Nanobody replacements against an acylphosphatase

The target is the acylphosphatase of Enterococcus dongliensis, or one domain of it: MKMHFNITGRVQGVGFRYTTYQLAVEIGVTGTVKNEADGSVTIEAVGTSEQIEQFLTRLKNPQNPFAKVKHIEQYEDPTIKDFDKFSVVY

The starting nanobody, numbered sequentially rather than by an antibody scheme, is: QVQLQESGGGLVAAGGSLRLSCAASGNISSLEVTGWYRQAPGKERELVASIKRSGGIDYADSVKGRFTISRDNAKNTVYLAMASLKPEDTAVYYCAALLLDLPGGTIENATPKLYWGQGTQVTVSS

Co-folded model of the target and the binder:
């Protein structure tokens, strides 16, 4: 399963990419996370349907008190390449 | 180790003003964001205001236009100026700081640390 996420809220400069990276490694999701110039965060995620569902559920509820997810735009995107790991893109 | 010392709380009449201070000390070179949370009795702790290393500021909707967060980098102190106070602003106010140590300059190697102050009571009488 290959998913595109665009996340808006208090998600930049609050350690959110770190949290996203750690969740991906813990669950076994591969892909990328990137800060966008508009203040949002874009994620490309590859894994099983169960892994993606776990990942999305945990992303919605950051334990970091400075981070707040307000909205997630999501869709399946078959054009996402396969990844060997989860990486932060700059 | 990081210590956060709050001051400036107290009792104030509705419509009044207070200024909270949060002085940070210790190893603060990796401080990424500092802010204020509050917790009213029987309610969850909520973010009031935060200020990032970059200077980016966020406010809760309930305090926009009334509260102002600022930072004095020379004193390592973050302030919350509270104006037009209402009884519903009554809470314990906590300073919080997130440090993100990035050895090697990448988030994959980050060591996040979250610190809290002990809280200062703000009581707004009607």

All structures and binding effects here come from computation, and none is a laboratory measurement.

The first mutant is I107P in the binder's CDR3, where isoleucine lies against target R17, Y18 and V88. Under I107P, the predicted interface is about as strong as before, so the starting design remains the reference. Proline keeps target Y18 and trades the other two partners for Y90, while binder P112 picks up target T19. The exchange seems roughly even.

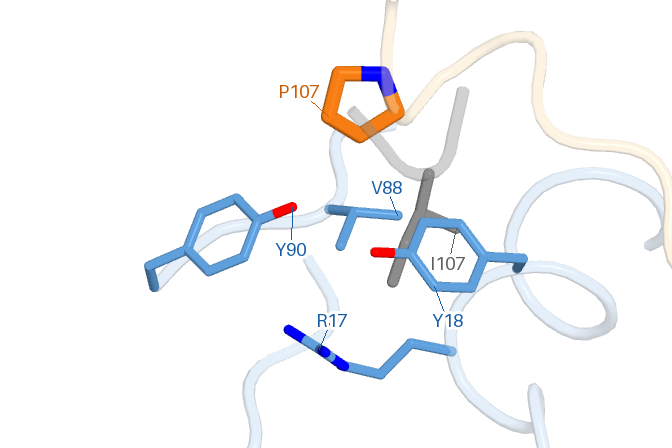
I107P with target R17, Y18, V88 and Y90, showing the old side chain in gray, the new in orange and the target's residues in blue. Dashes in these pictures mark polar contacts in a single prediction; the text counts only contacts that most of the models share.

G35N and K52S come together. In CDR1, G35 grazes target F66; in CDR2, K52 hydrogen-bonds to the backbone of target Q12 and rests on G13. After both replacements, predicted affinity is far lower, and neither is kept. No reliable bound arrangement emerges. Crowding near target F66 or loss of the lysine's hydrogen bond could be responsible.

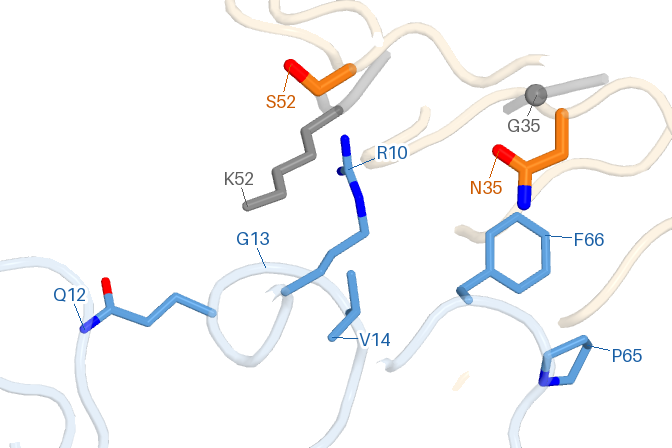
K52S and G35N with target Q12, G13, P65 and F66.

A110G and L114F alter CDR3, where A110 touches target Y18 and L114 covers target P65 and F66. Per the model, the pair probably leaves affinity about the same, and the reference stands. Glycine only brushes target Y18 and Q22, while phenylalanine meets N64 and P65 but misses F66. The larger ring appears to shift the packing without improving it.

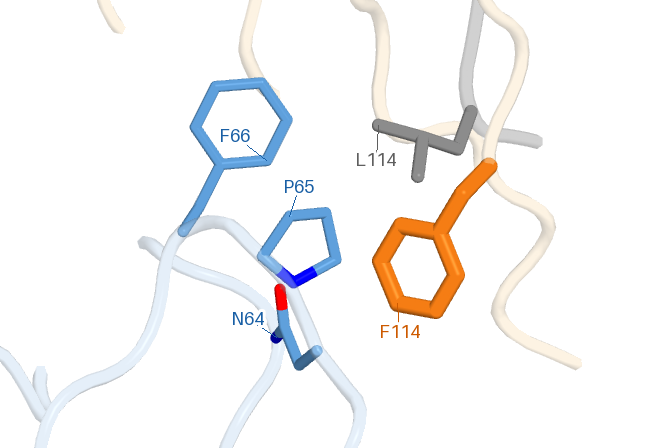
L114F with target N64, P65 and F66.

A110G alone removes the methyl group facing target Y18. Under this replacement, the modelled interface is neither stronger nor weaker, and alanine stays. The glycine backbone hydrogen-bonds to target Q22, binder V33 reaches target V14, and binder Y37 bonds to the backbone of target F66. These gains may just offset the lost packing.

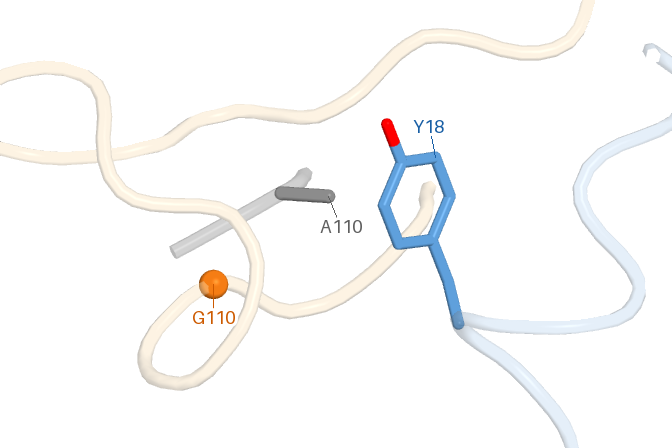
A110G with target Y18.

I107P is now paired with P112M, replacing the isoleucine on target R17, Y18 and V88 and a CDR3 proline on Y18. After the two replacements, predicted affinity is higher, and this mutant becomes the reference. P107 sits against target Y18, Y21 and V88, while M112 spans target G15 and Y18. Since I107P alone is neutral, methionine's longer nonpolar reach plausibly contributes, though it may need the proline alongside it.

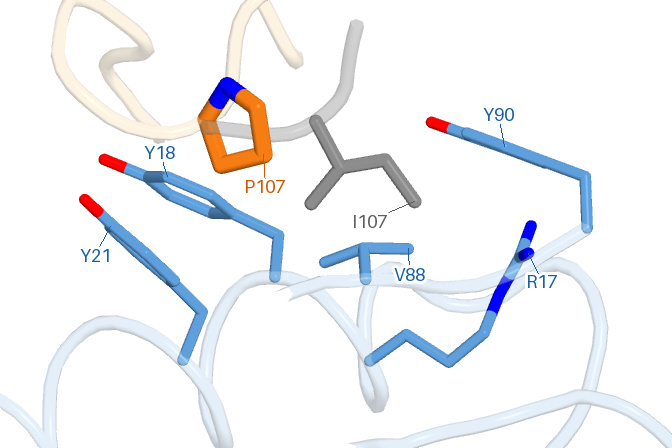
I107P with target R17, Y18, Y21, V88 and Y90.

A96L enlarges a residue at the base of CDR3 that touches target F66. Per the model, A96L probably boosts affinity, and it joins the reference. Leucine contacts both target P65 and F66. It likely fills space that alanine leaves open beside these two nonpolar rings.

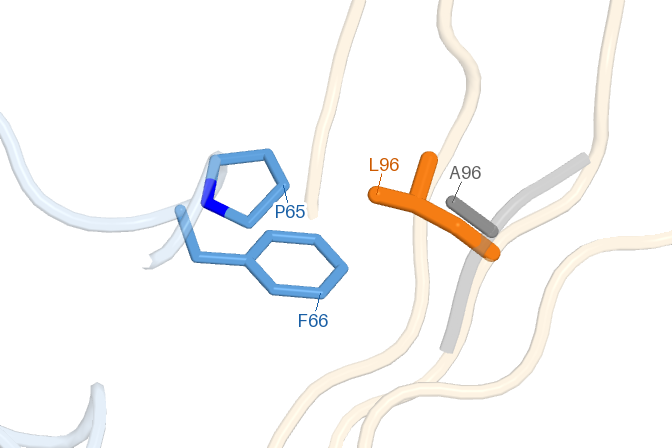
A96L with target P65 and F66.

G105R adds a long, charged side chain where CDR3 only skims target Y90. Under G105R, the computed interface is about equally strong, so glycine is retained. Arginine does lie against target Y90, but the cost of restraining such a flexible side chain may cancel the benefit.

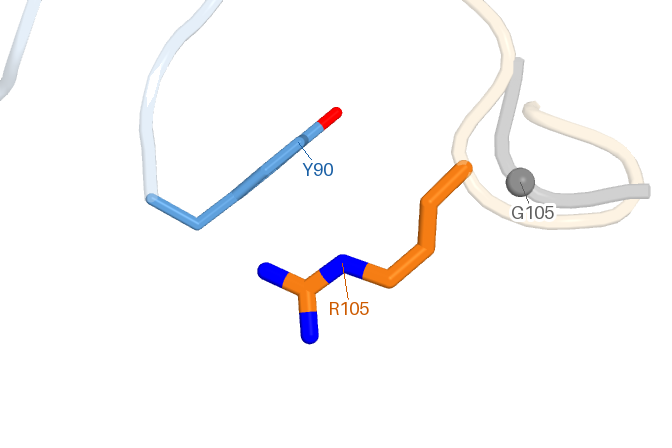
G105R with target Y90.

L102Y and L114V replace two CDR3 leucines, the first on target Y18 and the second on P65 and F66. After this pair, predicted affinity is essentially unchanged, as is the reference. Tyrosine keeps target Y18, valine keeps only P65, and binder V33 gains target V14. Position 114 has now lost target F66 twice without a net penalty, suggesting that this contact is dispensable.

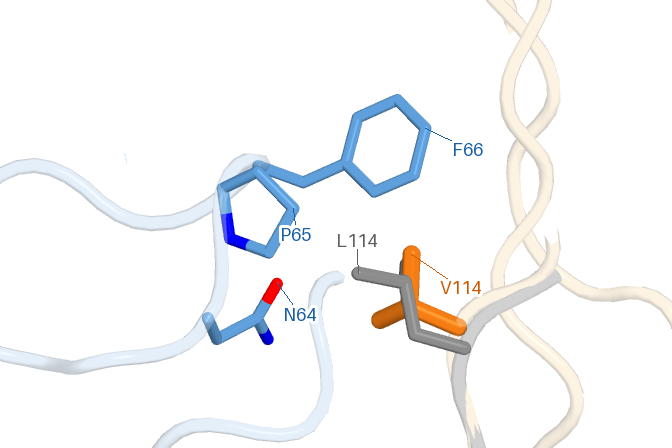
L114V with target N64, P65 and F66.

D58T removes a CDR2 carboxylate that rests against target R10. Per the model, D58T probably lowers affinity, so aspartate stays. Threonine hardly reaches the arginine. The likely loss is the attraction between opposite charges, which a neutral hydroxyl cannot supply.

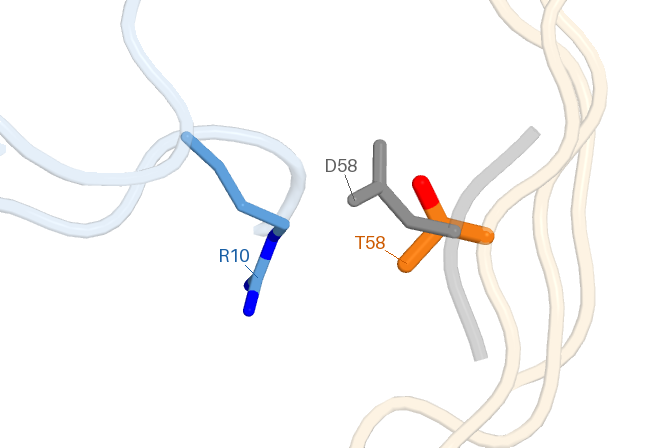
D58T with target R10.

V33G strips away a CDR1 side chain that presses on target F66. Under V33G, the predicted interface becomes much weaker, and the mutant is dropped. Glycine makes only glancing contact, and binder L47 loses target F66 too. Binder M112 moves from target G15 to N64, and binder D58 forms a salt bridge with target R10. Valine probably supplies a wall of the pocket around F66, for which the salt bridge is no substitute.

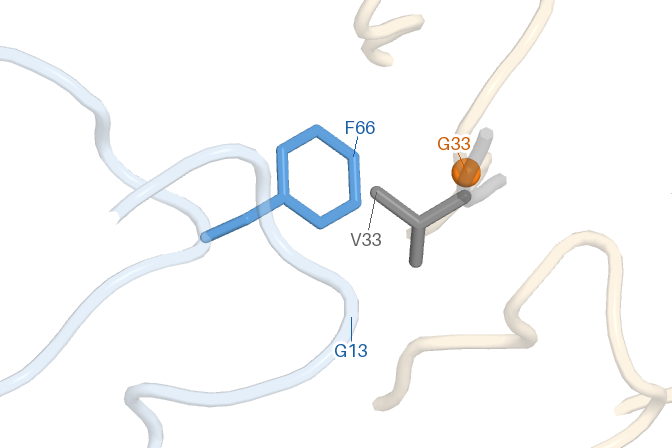
V33G with target G13 and F66.

L96I swaps the leucine on target P65 and F66 for its isomer. After L96I, predicted affinity is lower, and leucine remains. Isoleucine touches the same two residues, so the contacts do not explain the difference. Branching closer to the backbone may fit this space less well.

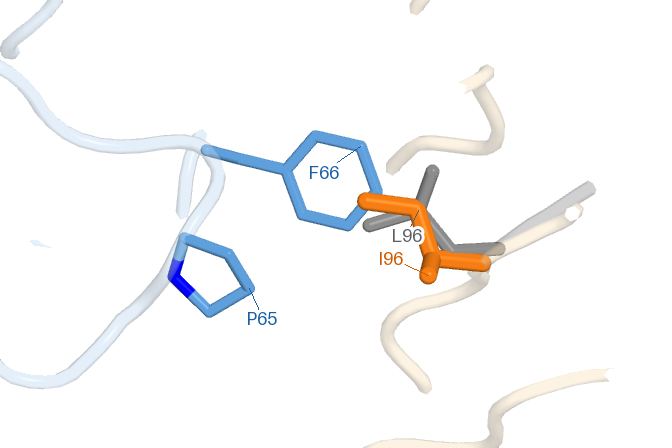
L96I with target P65 and F66.

K52L and P107M replace the lysine on target Q12 and G13 and the proline on target Y18, Y21 and V88. Per the model, they probably make little difference to affinity, and neither is adopted. Leucine keeps target G13 without the Q12 hydrogen bond, and methionine keeps all of proline's partners. Binder D58 gains a salt bridge to target R10, and binder A110 takes over from L102 on target Y18. The lysine's bond thus looks replaceable, casting some suspicion on G35N in the earlier pair.

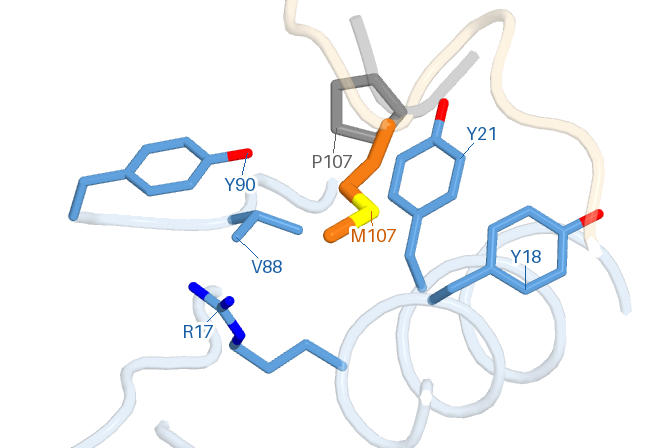
P107M with target Y18, Y21 and V88.

T34R and M112A change a CDR1 threonine at the fringe of target F66 and the methionine, which in this reference model lies on target G15 and T19. Under both, the predicted interface becomes weaker, so the reference holds. Arginine stays marginal to target F66, and alanine only brushes T19 and Q22. Lost methionine packing is a plausible cause, but an effect of the arginine cannot be excluded.

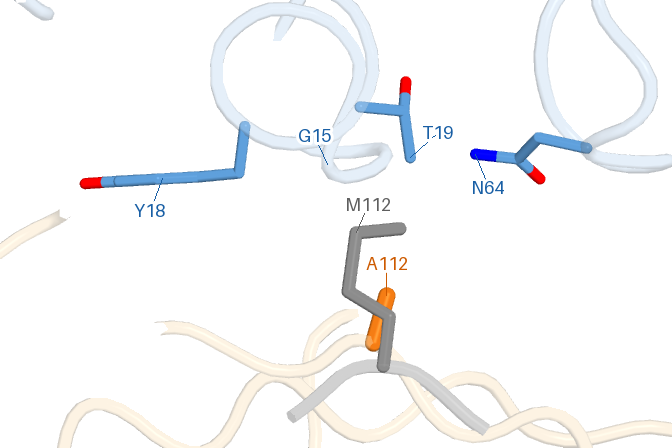
M112A with target G15, Y18, T19 and N64.

L102I changes the branching of a CDR3 residue on target Y18. After L102I, expected affinity is about the same, and leucine is kept. Isoleucine still meets the tyrosine. Together with the L102Y mutant, this suggests a site that accepts several bulky shapes.

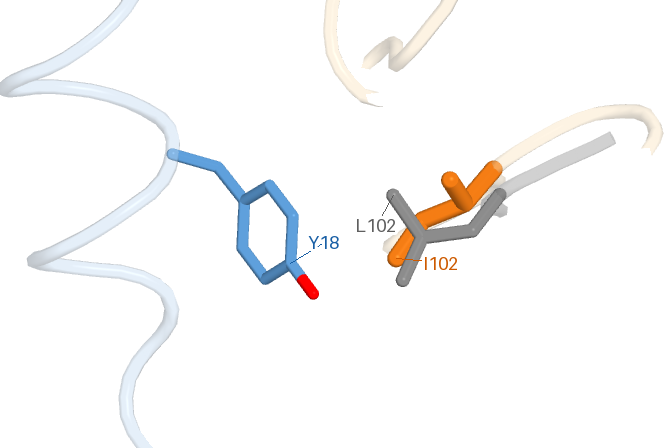
L102I with target Y18.

L96F puts an aromatic ring in place of the leucine against target P65 and F66. Per the model, it probably lowers affinity sharply, and it is discarded. The complex has no dependable predicted arrangement. Phenylalanine is likely too large for a space that alanine underfills and leucine suits.

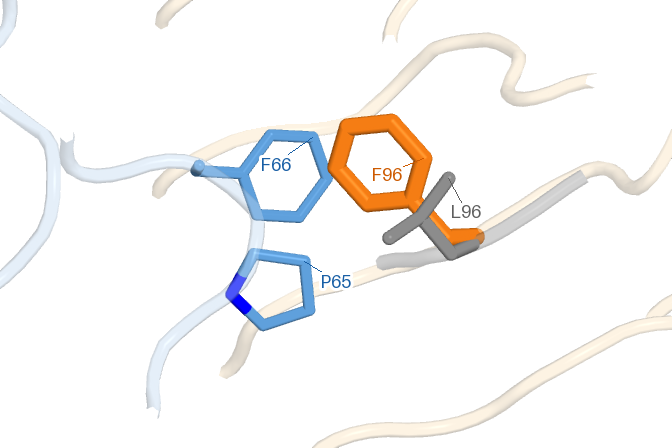
L96F, overlaid on the reference's pose, with target P65 and F66.

V33Y and D58A replace the valine on target F66 and the aspartate on target R10. Under this pair, the predicted interface becomes far weaker, and neither replacement carries forward. The model cannot place the binder with confidence. Tyrosine may overcrowd the pocket for target F66 while alanine gives up the charge pairing, but their shares cannot be separated.

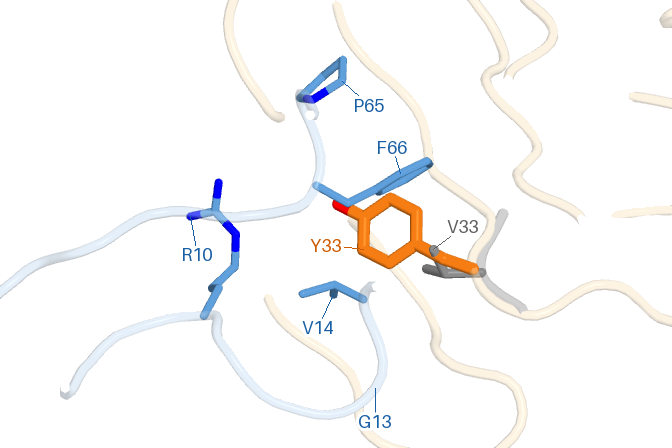
V33Y, overlaid on the reference's pose, with target R10, V14, P65 and F66.

S50I in CDR2 and L98S in CDR3 alter two residues that both touch target F66. After these replacements, predicted affinity is lower, and the reference is unchanged. Both still contact target F66, and isoleucine adds R10. Binder V33 gains target V14 and binder D58 forms a salt bridge to target R10, but binder L47 loses target F66. The nonpolar lining around that ring may be disturbed by either change.

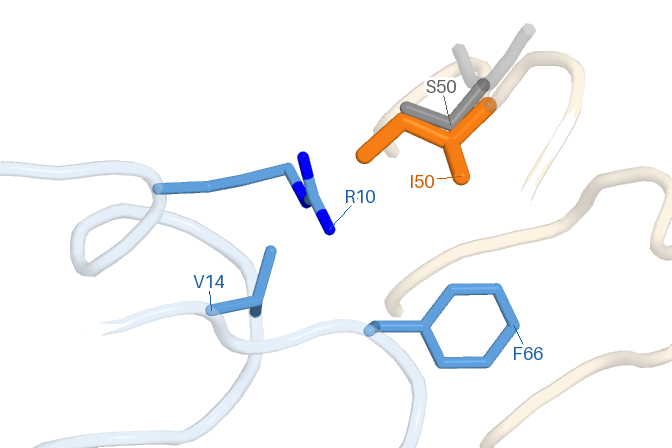
S50I with target R10, V14 and F66.

L98S alone exchanges the leucine on target F66 for a small polar residue. Per the model, it probably reduces affinity, so leucine stays. Serine still touches the ring, but binder K52, M112 and L114 lose target G13, G15 and F66, respectively. The P107 backbone gains a hydrogen bond to target Q22, and binder A110 meets target Y18. Leucine's bulk likely seats this whole region, and its loss could account for the preceding result without S50I.

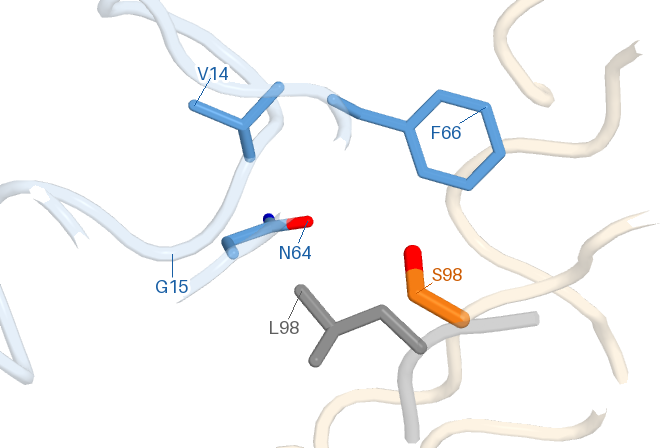
L98S with target V14, G15, N64 and F66.

A110G is now made in the reference carrying L96, P107 and M112, where the alanine just grazes target Q22. Under A110G, the predicted interface becomes stronger, and the replacement is kept. The backbones of G110 and G105 hydrogen-bond to target Y18 and Y90, respectively, while binder E108 loses target Y21 and binder W116 loses target P65. Unlike in the starting design, alanine has little packing to give up here, so glycine's flexibility may let the altered loop settle at little cost.

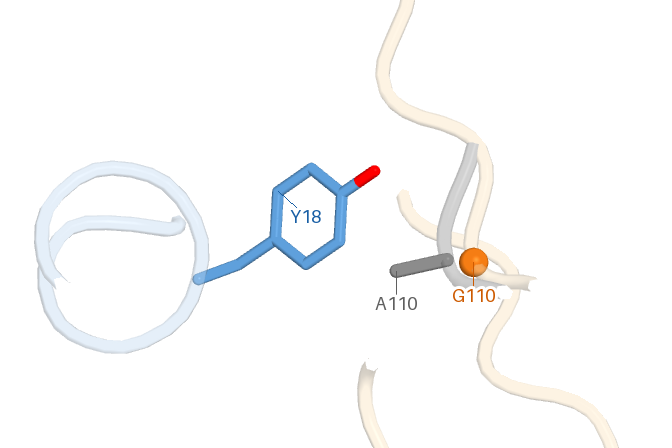
A110G with target Y18.

The best design carries A96L, I107P, A110G and P112M. It is predicted to bind far better than the start, with moderate confidence in the modelled interface. Its sequence is: QVQLQESGGGLVAAGGSLRLSCAASGNISSLEVTGWYRQAPGKERELVASIKRSGGIDYADSVKGRFTISRDNAKNTVYLAMASLKPEDTAVYYCLALLLDLPGGTPENGTMKLYWGQGTQVTVSS

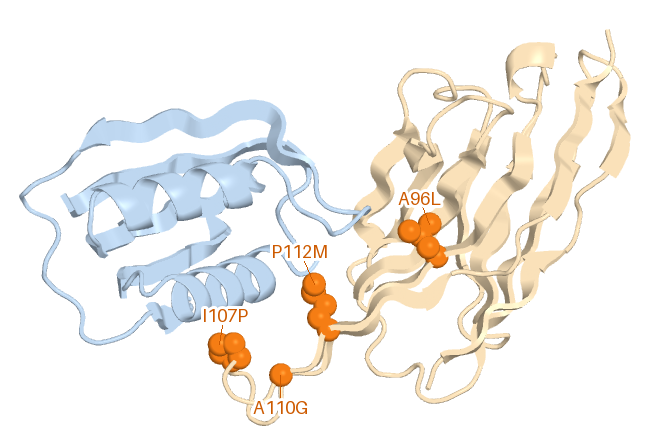
The whole final complex, with the target in pale blue, the binder in pale orange and side chains that differ from the start as orange spheres.

The predictions favor a close-fitting, largely nonpolar pocket around target P65 and F66, built on binder V33, L96 and L98. Binder L47, S50 and L114 complete it, and Y37 hydrogen-bonds to the backbone of target P65. Medium-sized aliphatic side chains suit its core, with leucine specifically preferred at 96. Beside it, the models favor aspartate at 58 facing target R10.

On the patch around target Y18, they favor CDR3 packing from L100, L102, P107 and M112, with glycine at 110 once the other three replacements are present. Positions 102, 105, 107 and 114 appear comparatively tolerant.

The predictions argue against shrinking 33 or 98, putting isoleucine or phenylalanine at 96, and replacing D58 with threonine. G35N, V33Y and M112A are also suspect, though each appears only alongside another replacement.